# A helical minibinder against a YceI family protein

A leucine lies on the face of a beta sheet, with lysines, an arginine and tyrosines around it. What should a binder lay across such a surface? The target is a YceI family protein from a Flavobacteriales bacterium, and the binder has 71 residues.

Target: MRNTLCMIALICVSRVLSAQSIYITDASEISFFSSTPIEDIEAINTTCTSLLNIAKNDIVFRVPMAGFQFEKPLMQEHFNENYMDTEKFPYATFKGKLSDTLDLTKNTIYKTSVTGMMNIHGVDRAETYTGTIEVKGGKASLKCEFKVKLKDHKIKIPKVVFTNIAEEIDVKVFFQYKPYEKKK

Starting binder: MSLSSYLFKELDRIFEEAVKNNPDSDDTTDILLELQNGAFELAEENGDGDEELAYDALDYLFDKLEKYEKQ

The two are predicted to dock like this:
Amino acid sequence: MRNTLCMIALICVSRVLSAQSIYITDASEISFFSSTPIEDIEAINTTCTSLLNIAKNDIVFRVPMAGFQFEKPLMQEHFNENYMDTEKFPYATFKGKLSDTLDLTKNTIYKTSVTGMMNIHGVDRAETYTGTIEVKGGKASLKCEFKVKLKDHKIKIPKVVFTNIAEEIDVKVFFQYKPYEKKK
Amino acid sequence: MSLSSYLFKELDRIFEEAVKNNPDSDDTTDILLELQNGAFELAEENGDGDEELAYDALDYLFDKLEKYEKQ
């Protein structure tokens, strides 16, 4: 009787401890914004994916570049065909480590950083970004804001096409994560 | 389930290549990114980007990763 109860308790603990350490994207939004004296330039991408492994503090992002939506269709066409060459470079990626180990059993807000490799337009840059991760109800929400210099990723925009594009782009990142659940 | 024997062979190749390219035990983020990219690319090429297929592929790859990390 006592050994059976110990085995049942151990089995229950093992199932809880073997619960998924991987978190997948529930919702995503990456937007960028550039303000000029003449007009604002803004694009939004809600097709991005991210994986979070809280056992290793790993976080990775995959950004389909053709998923960026612009208000002006001609600007979207130029972005894809002339500036980013999305046929050749279809994805931007980031891979890195979180500075904090997340405990998703406690509602809290982490002011944290991620250090890793950003790849935009086929060009790698080692980066550290700061942001927040809110844990609520076993789910995590990431918010991060940073700047990207077009020159750092070899992105050139001809003056004859658009003379007022800023050389530095403001980026906002929002991701909601949910536990990865294996299919039955 | 949308996975077929052909797709399982492709996923095995994706996993083996990810491990081969990242042999250092500290390369966990590199492997994770390659598995994500491989799963979503497979779904784009074989299922018109079906998200269910992509996560089925990831499930298979995560099982392989878990076994690999226990070695």

All structures and binding changes here are computed predictions, not observations.

That leucine is target Leu51, and the binder's second and third helices cover it. Each variant mutates the parent, meaning the best binder so far.

## The sheet and its borders

How does Gln36 to Leu change predicted affinity for the target?

Result: It probably raises it. In helix 2, Gln36 hydrogen-bonds to target Thr49 and the Ser50 backbone while touching Leu51. Leucine gives up those bonds but keeps the Leu51 contact, and may be a better partner for that nonpolar side chain. Nearby, binder Asn37 gains a hydrogen bond to target Arg62. This variant becomes the parent.

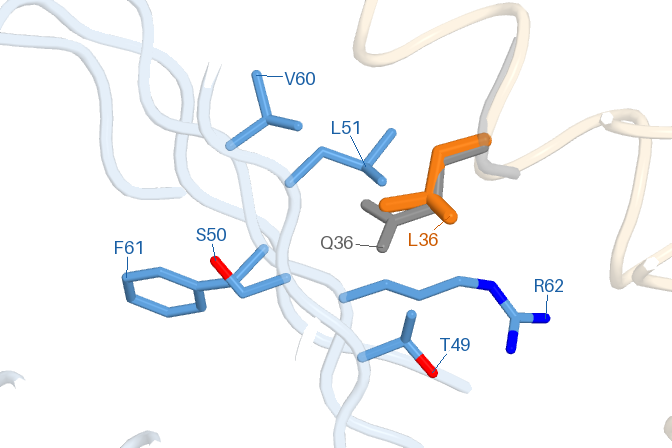
Gln36 to Leu, with the old side chain gray, the new one orange, and target residues including Thr49, Ser50 and Leu51 blue. These views use one predicted model apiece and draw its polar contacts as dashes; the discussion ignores those that don't recur across predictions.

Would Tyr55 to Ile bind any differently from the parent?

Result: No, essentially no differently, by prediction. In helix 3, Tyr55 rests against target Ile24 and Tyr180, whereas isoleucine hardly reaches the target. A salt bridge gained between binder Asp56 and target Lys183 may compensate. The parent stays.

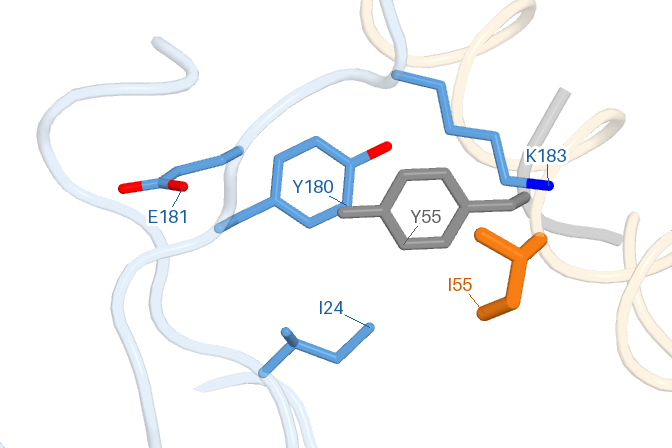
Tyr55 to Ile beside target Ile24, Tyr180 and Lys183.

Would Glu41 to Met disrupt binding?

Result: No, modelled binding looks undisturbed. Methionine keeps glutamate's packing against target Tyr91 but loses its hydrogen bond, and binder Asn37 now bonds to that tyrosine instead. Glu41 is retained.

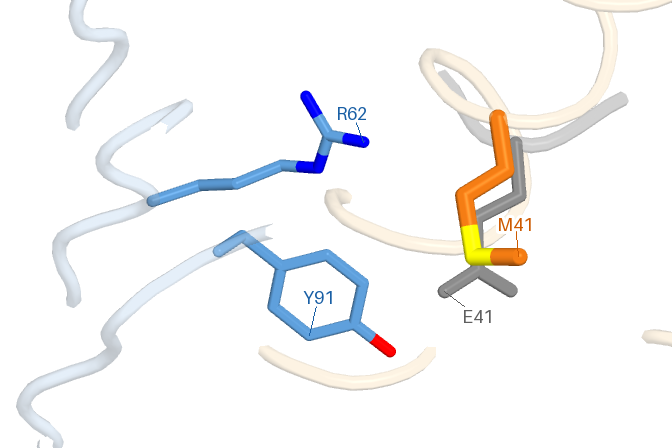
Glu41 to Met beside target Arg62 and Tyr91.

How do Tyr55 to His and Glu66 to Asn together change affinity?

Result: Predicted affinity is about unchanged. Histidine only grazes target Ile24 and Tyr180, and Asn66 loses the salt bridge to target Lys182. A new bridge from binder Asp26 to target Lys56 may offset this. Neither mutation is kept.

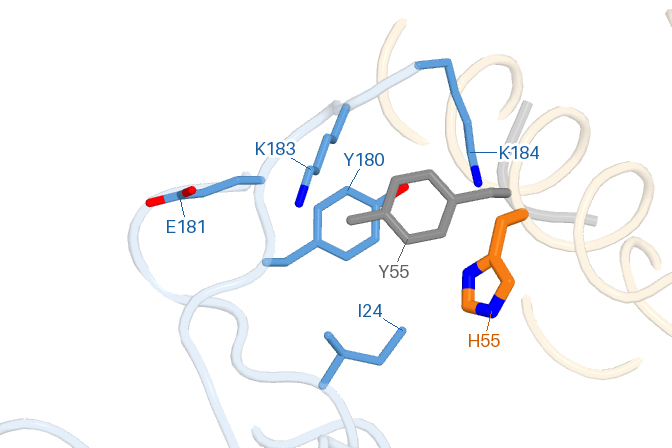
Tyr55 to His beside target Ile24 and Tyr180.

Would Thr28 to Pro with Glu69 to Leu bind any differently?

Result: Yes, it is expected to bind more weakly. Proline still touches target Lys56 but lacks threonine's hydrogen bonds to target Asp58 and Lys97. Leu69 gives up a salt bridge to that same Lys56. Either loss could matter on this charged edge, and the parent stays.

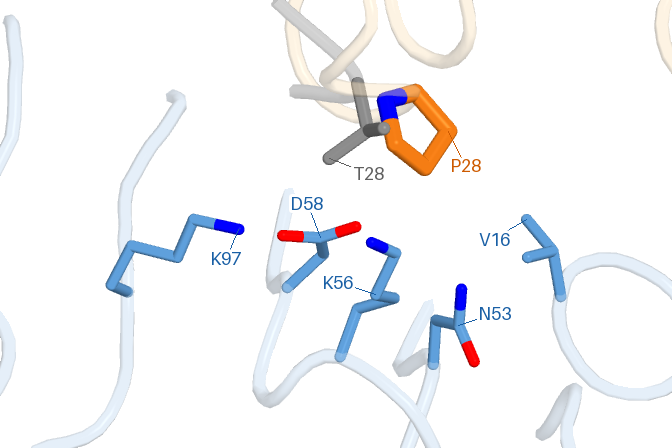
Thr28 to Pro beside target Lys56, Asp58 and Lys97.

Would Glu34 to Gln with Asn37 to His disrupt binding?

Result: No, the pair enhances predicted binding. Histidine preserves asparagine's hydrogen bond to target Arg62 and its contact with Tyr91, and adds packing against the arginine. Binder Glu44 replaces Glu41 in bonding to target Tyr91. Position 34 has no lasting target contact before or after, so the ring is a tempting explanation, but neither mutation is tested alone. Both enter the parent.

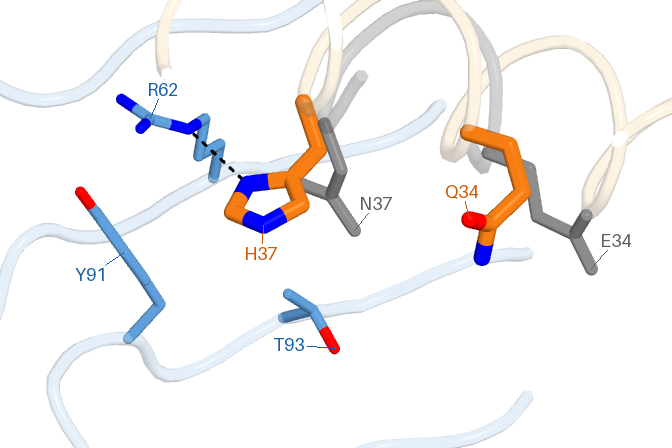
Asn37 to His and Glu34 to Gln, with target Arg62, Tyr91 and Thr93.

## Helix 3 and the charged periphery

How does Lys70 to Glu change predicted affinity?

Result: It probably leaves it unchanged. Lys70 has no regular target partner, while glutamate forms a salt bridge with target Arg15. Exposed ion pairs compete with water, which may be why this one adds little. Lys70 stays.

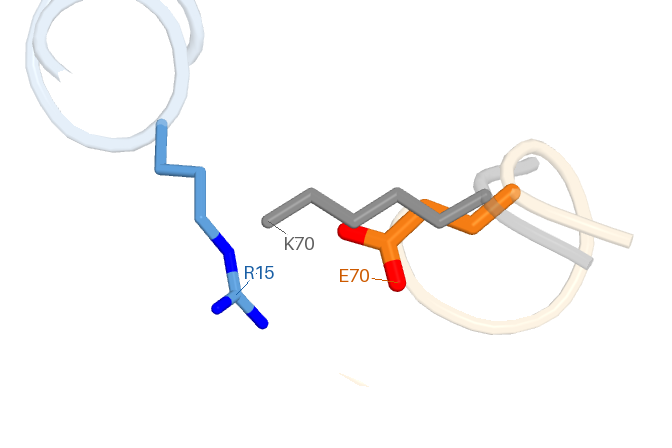
Lys70 to Glu beside target Arg15.

Would Leu58 to Ile bind any differently from the parent?

Result: Yes, more weakly in the model. Leucine touches both target Leu51 and Tyr180, but isoleucine reaches only Tyr180. The two side chains are equal in size, so shape is the likely cause: branching nearer the backbone seems to leave Leu51 out of reach. Leu58 stays.

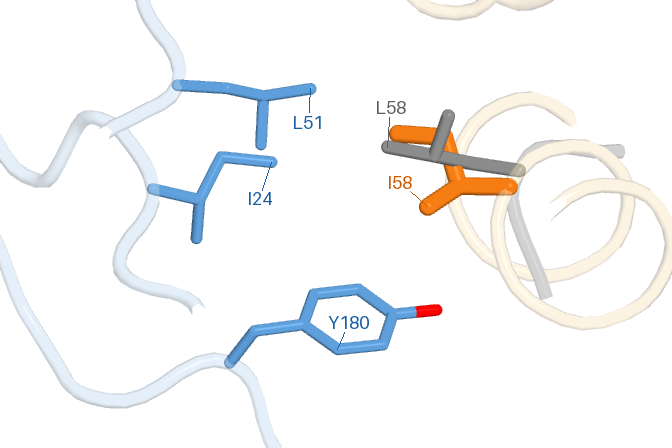
Leu58 to Ile among target Ile24, Leu51 and Tyr180.

Would Tyr55 to Gln with Leu65 to Tyr disrupt binding?

Result: Yes, computed binding weakens. Gln55 hydrogen-bonds to target Tyr180 but trades packing against Ile24 for Lys183. Neither residue at binder position 65 holds a steady target contact. Farther off, binder Thr29 and Leu36 lose contact with target Lys97 and Ser50, respectively, hinting at altered seating. The pair is dropped.

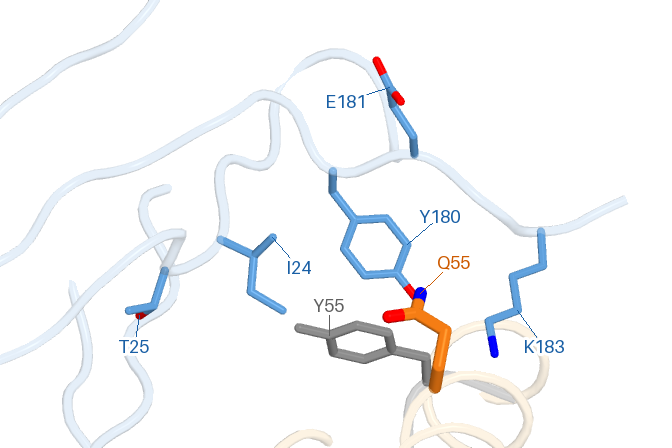
Tyr55 to Gln beside target Ile24, Tyr180 and Lys183.

How do Glu45 to Lys and Lys70 to Glu change affinity?

Result: It is predicted to stay about the same. Neither position engages the target consistently before or after these charge reversals, so the earlier bridge to target Arg15 does not persist. The parent stands.

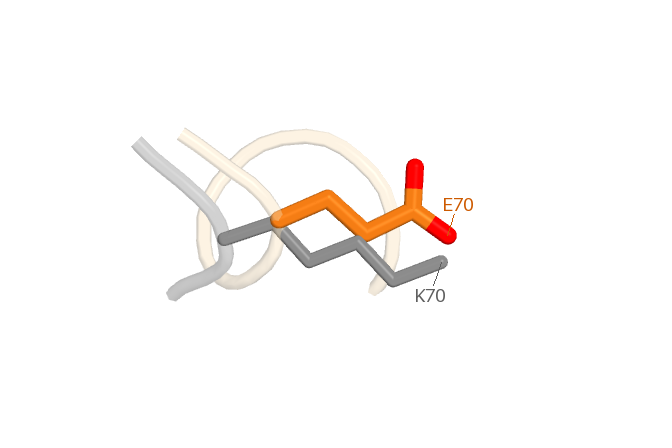
Lys70 to Glu, with no target residue near enough to draw.

Would Leu58 to Ile with Lys70 to Glu bind any differently?

Result: Yes, weaker binding is predicted. Ile58 again loses target Leu51, and Glu70 finds no lasting partner. The two single variants point to isoleucine as the cause. Neither mutation is kept.

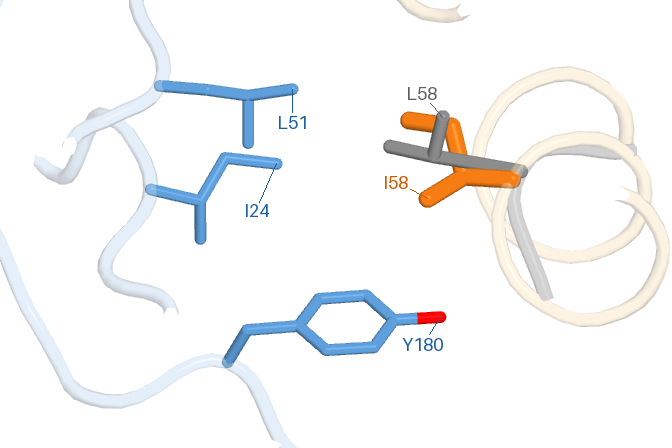
Leu58 to Ile beside target Ile24, Leu51 and Tyr180.

Would Asp30 to Val disrupt binding?

Result: No, computed binding appears intact. Valine loses aspartate's salt bridge to target Lys95 but still lies against that lysine, suggesting that packing is enough here. Asp30 remains.

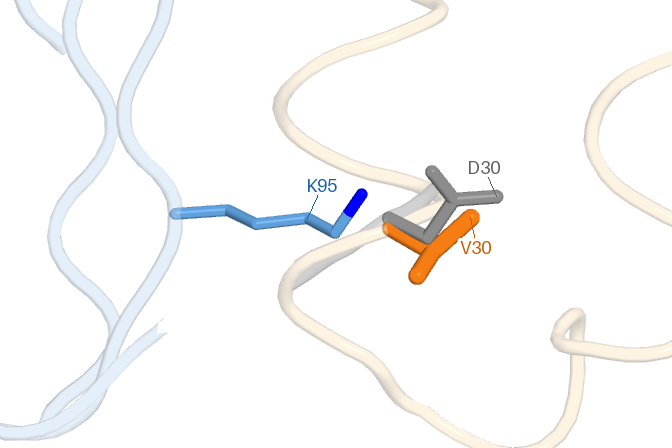
Asp30 to Val beside target Lys95.

How do Leu58 to Trp and Asp63 to Ile change affinity?

Result: They lower predicted affinity sharply. Tryptophan still touches target Leu51 and Tyr180 and even adds a hydrogen bond to the tyrosine. Ile63 replaces a salt bridge to target Lys182 with simple packing, and binder Leu36 loses contact with target Ser50. Crowding by the large ring, the missing charge, or both could be responsible. The parent stays.

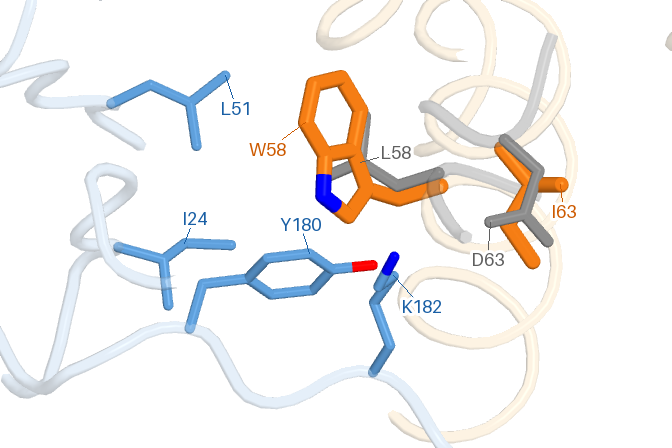
Leu58 to Trp and Asp63 to Ile, with target Leu51, Tyr180 and Lys182.

Would Tyr55 to Gln alone bind any differently from the parent?

Result: No, essentially the same binding is expected. Glutamine leaves target Ile24 but keeps the backbone hydrogen bond to Tyr180, adds a bond to the Glu181 backbone and touches Lys183. The earlier setback with Leu65 to Tyr therefore likely comes from that mutation or the combination, though direct contacts at position 65 do not explain it. Tyr55 stays.

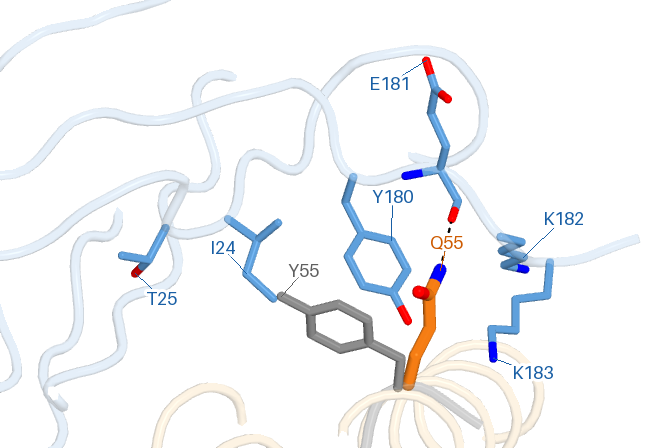
Tyr55 to Gln beside target Ile24, Tyr180, Glu181 and Lys183.

## The middle of helix 2

Would Leu36 to Gln with Phe40 to Lys disrupt binding?

Result: Yes, predicted binding suffers. The binder shifts on the target. Leu36 lies against target Thr49, Ser50 and Leu51, whereas Gln36 touches target Ile24 and hydrogen-bonds to the Thr25 and Ser50 backbones. Phe40 rests on target Thr49 and Arg62, whereas Lys40 merely brushes Thr47 and Thr49. Undoing the earlier gain at position 36 plausibly contributes, as may swapping an aromatic ring for a positive charge near an arginine. The pair is dropped.

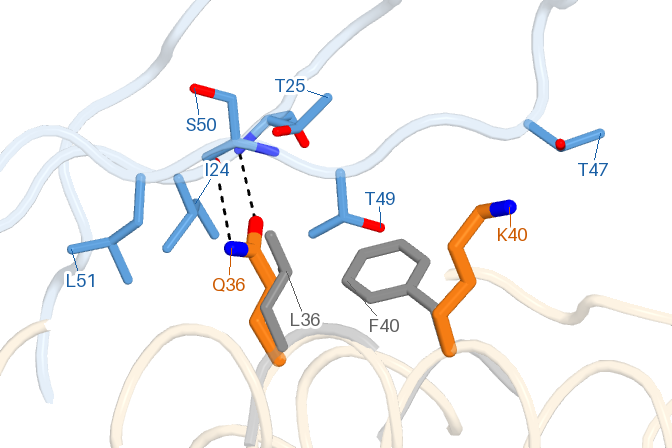
Leu36 to Gln and Phe40 to Lys, with the old binder overlaid on the new pose, beside target Ile24, Thr25, Thr47, Thr49, Ser50 and Leu51.

## The whole interface

The best design carries Glu34 to Gln, Gln36 to Leu and Asn37 to His. It is predicted to bind better than the starting binder, and its interface is modelled with confidence.

Final binder: MSLSSYLFKELDRIFEEAVKNNPDSDDTTDILLQLLHGAFELAEENGDGDEELAYDALDYLFDKLEKYEKQ

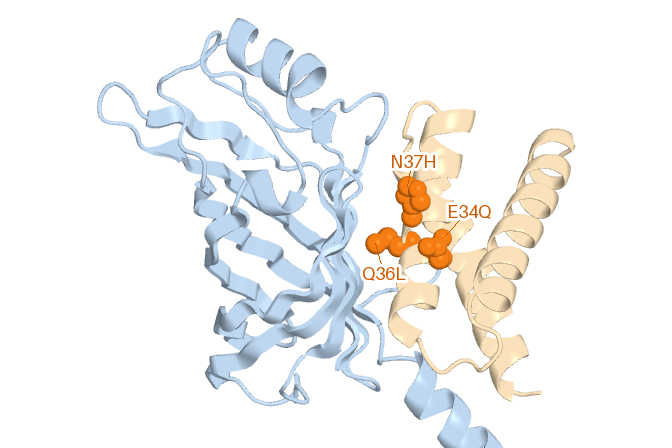
The final complex, with the target pale blue, the binder pale orange, and side chains that differ from the start as orange spheres.

What, then, does this target want? The predictions favor a nonpolar cover over target Leu51, supplied by binder Leu32, Leu36, Leu58 and Phe62, with Leu33 alongside on target Val60. Leucine is preferred to glutamine at position 36 and to isoleucine at 58. Beside this patch, the favored design meets target Arg62 with two rings, His37 and Phe40, and the acidic Glu44.

At the edges, it keeps binder Thr28 hydrogen-bonded and sets the acids of helix 3 against target Lys182 and Lys183. Binder positions 30, 41, 55 and 70 tolerate the single mutations tried, and an extra peripheral salt bridge brings no predicted gain.

The clearest thing to avoid is losing the packing on target Leu51. The predictions also disfavor Pro28 with Leu69, Gln55 with Tyr65, Gln36 with Lys40 and, most strongly, Trp58 with Ile63, though these warnings apply to the pairs rather than to each binder residue alone.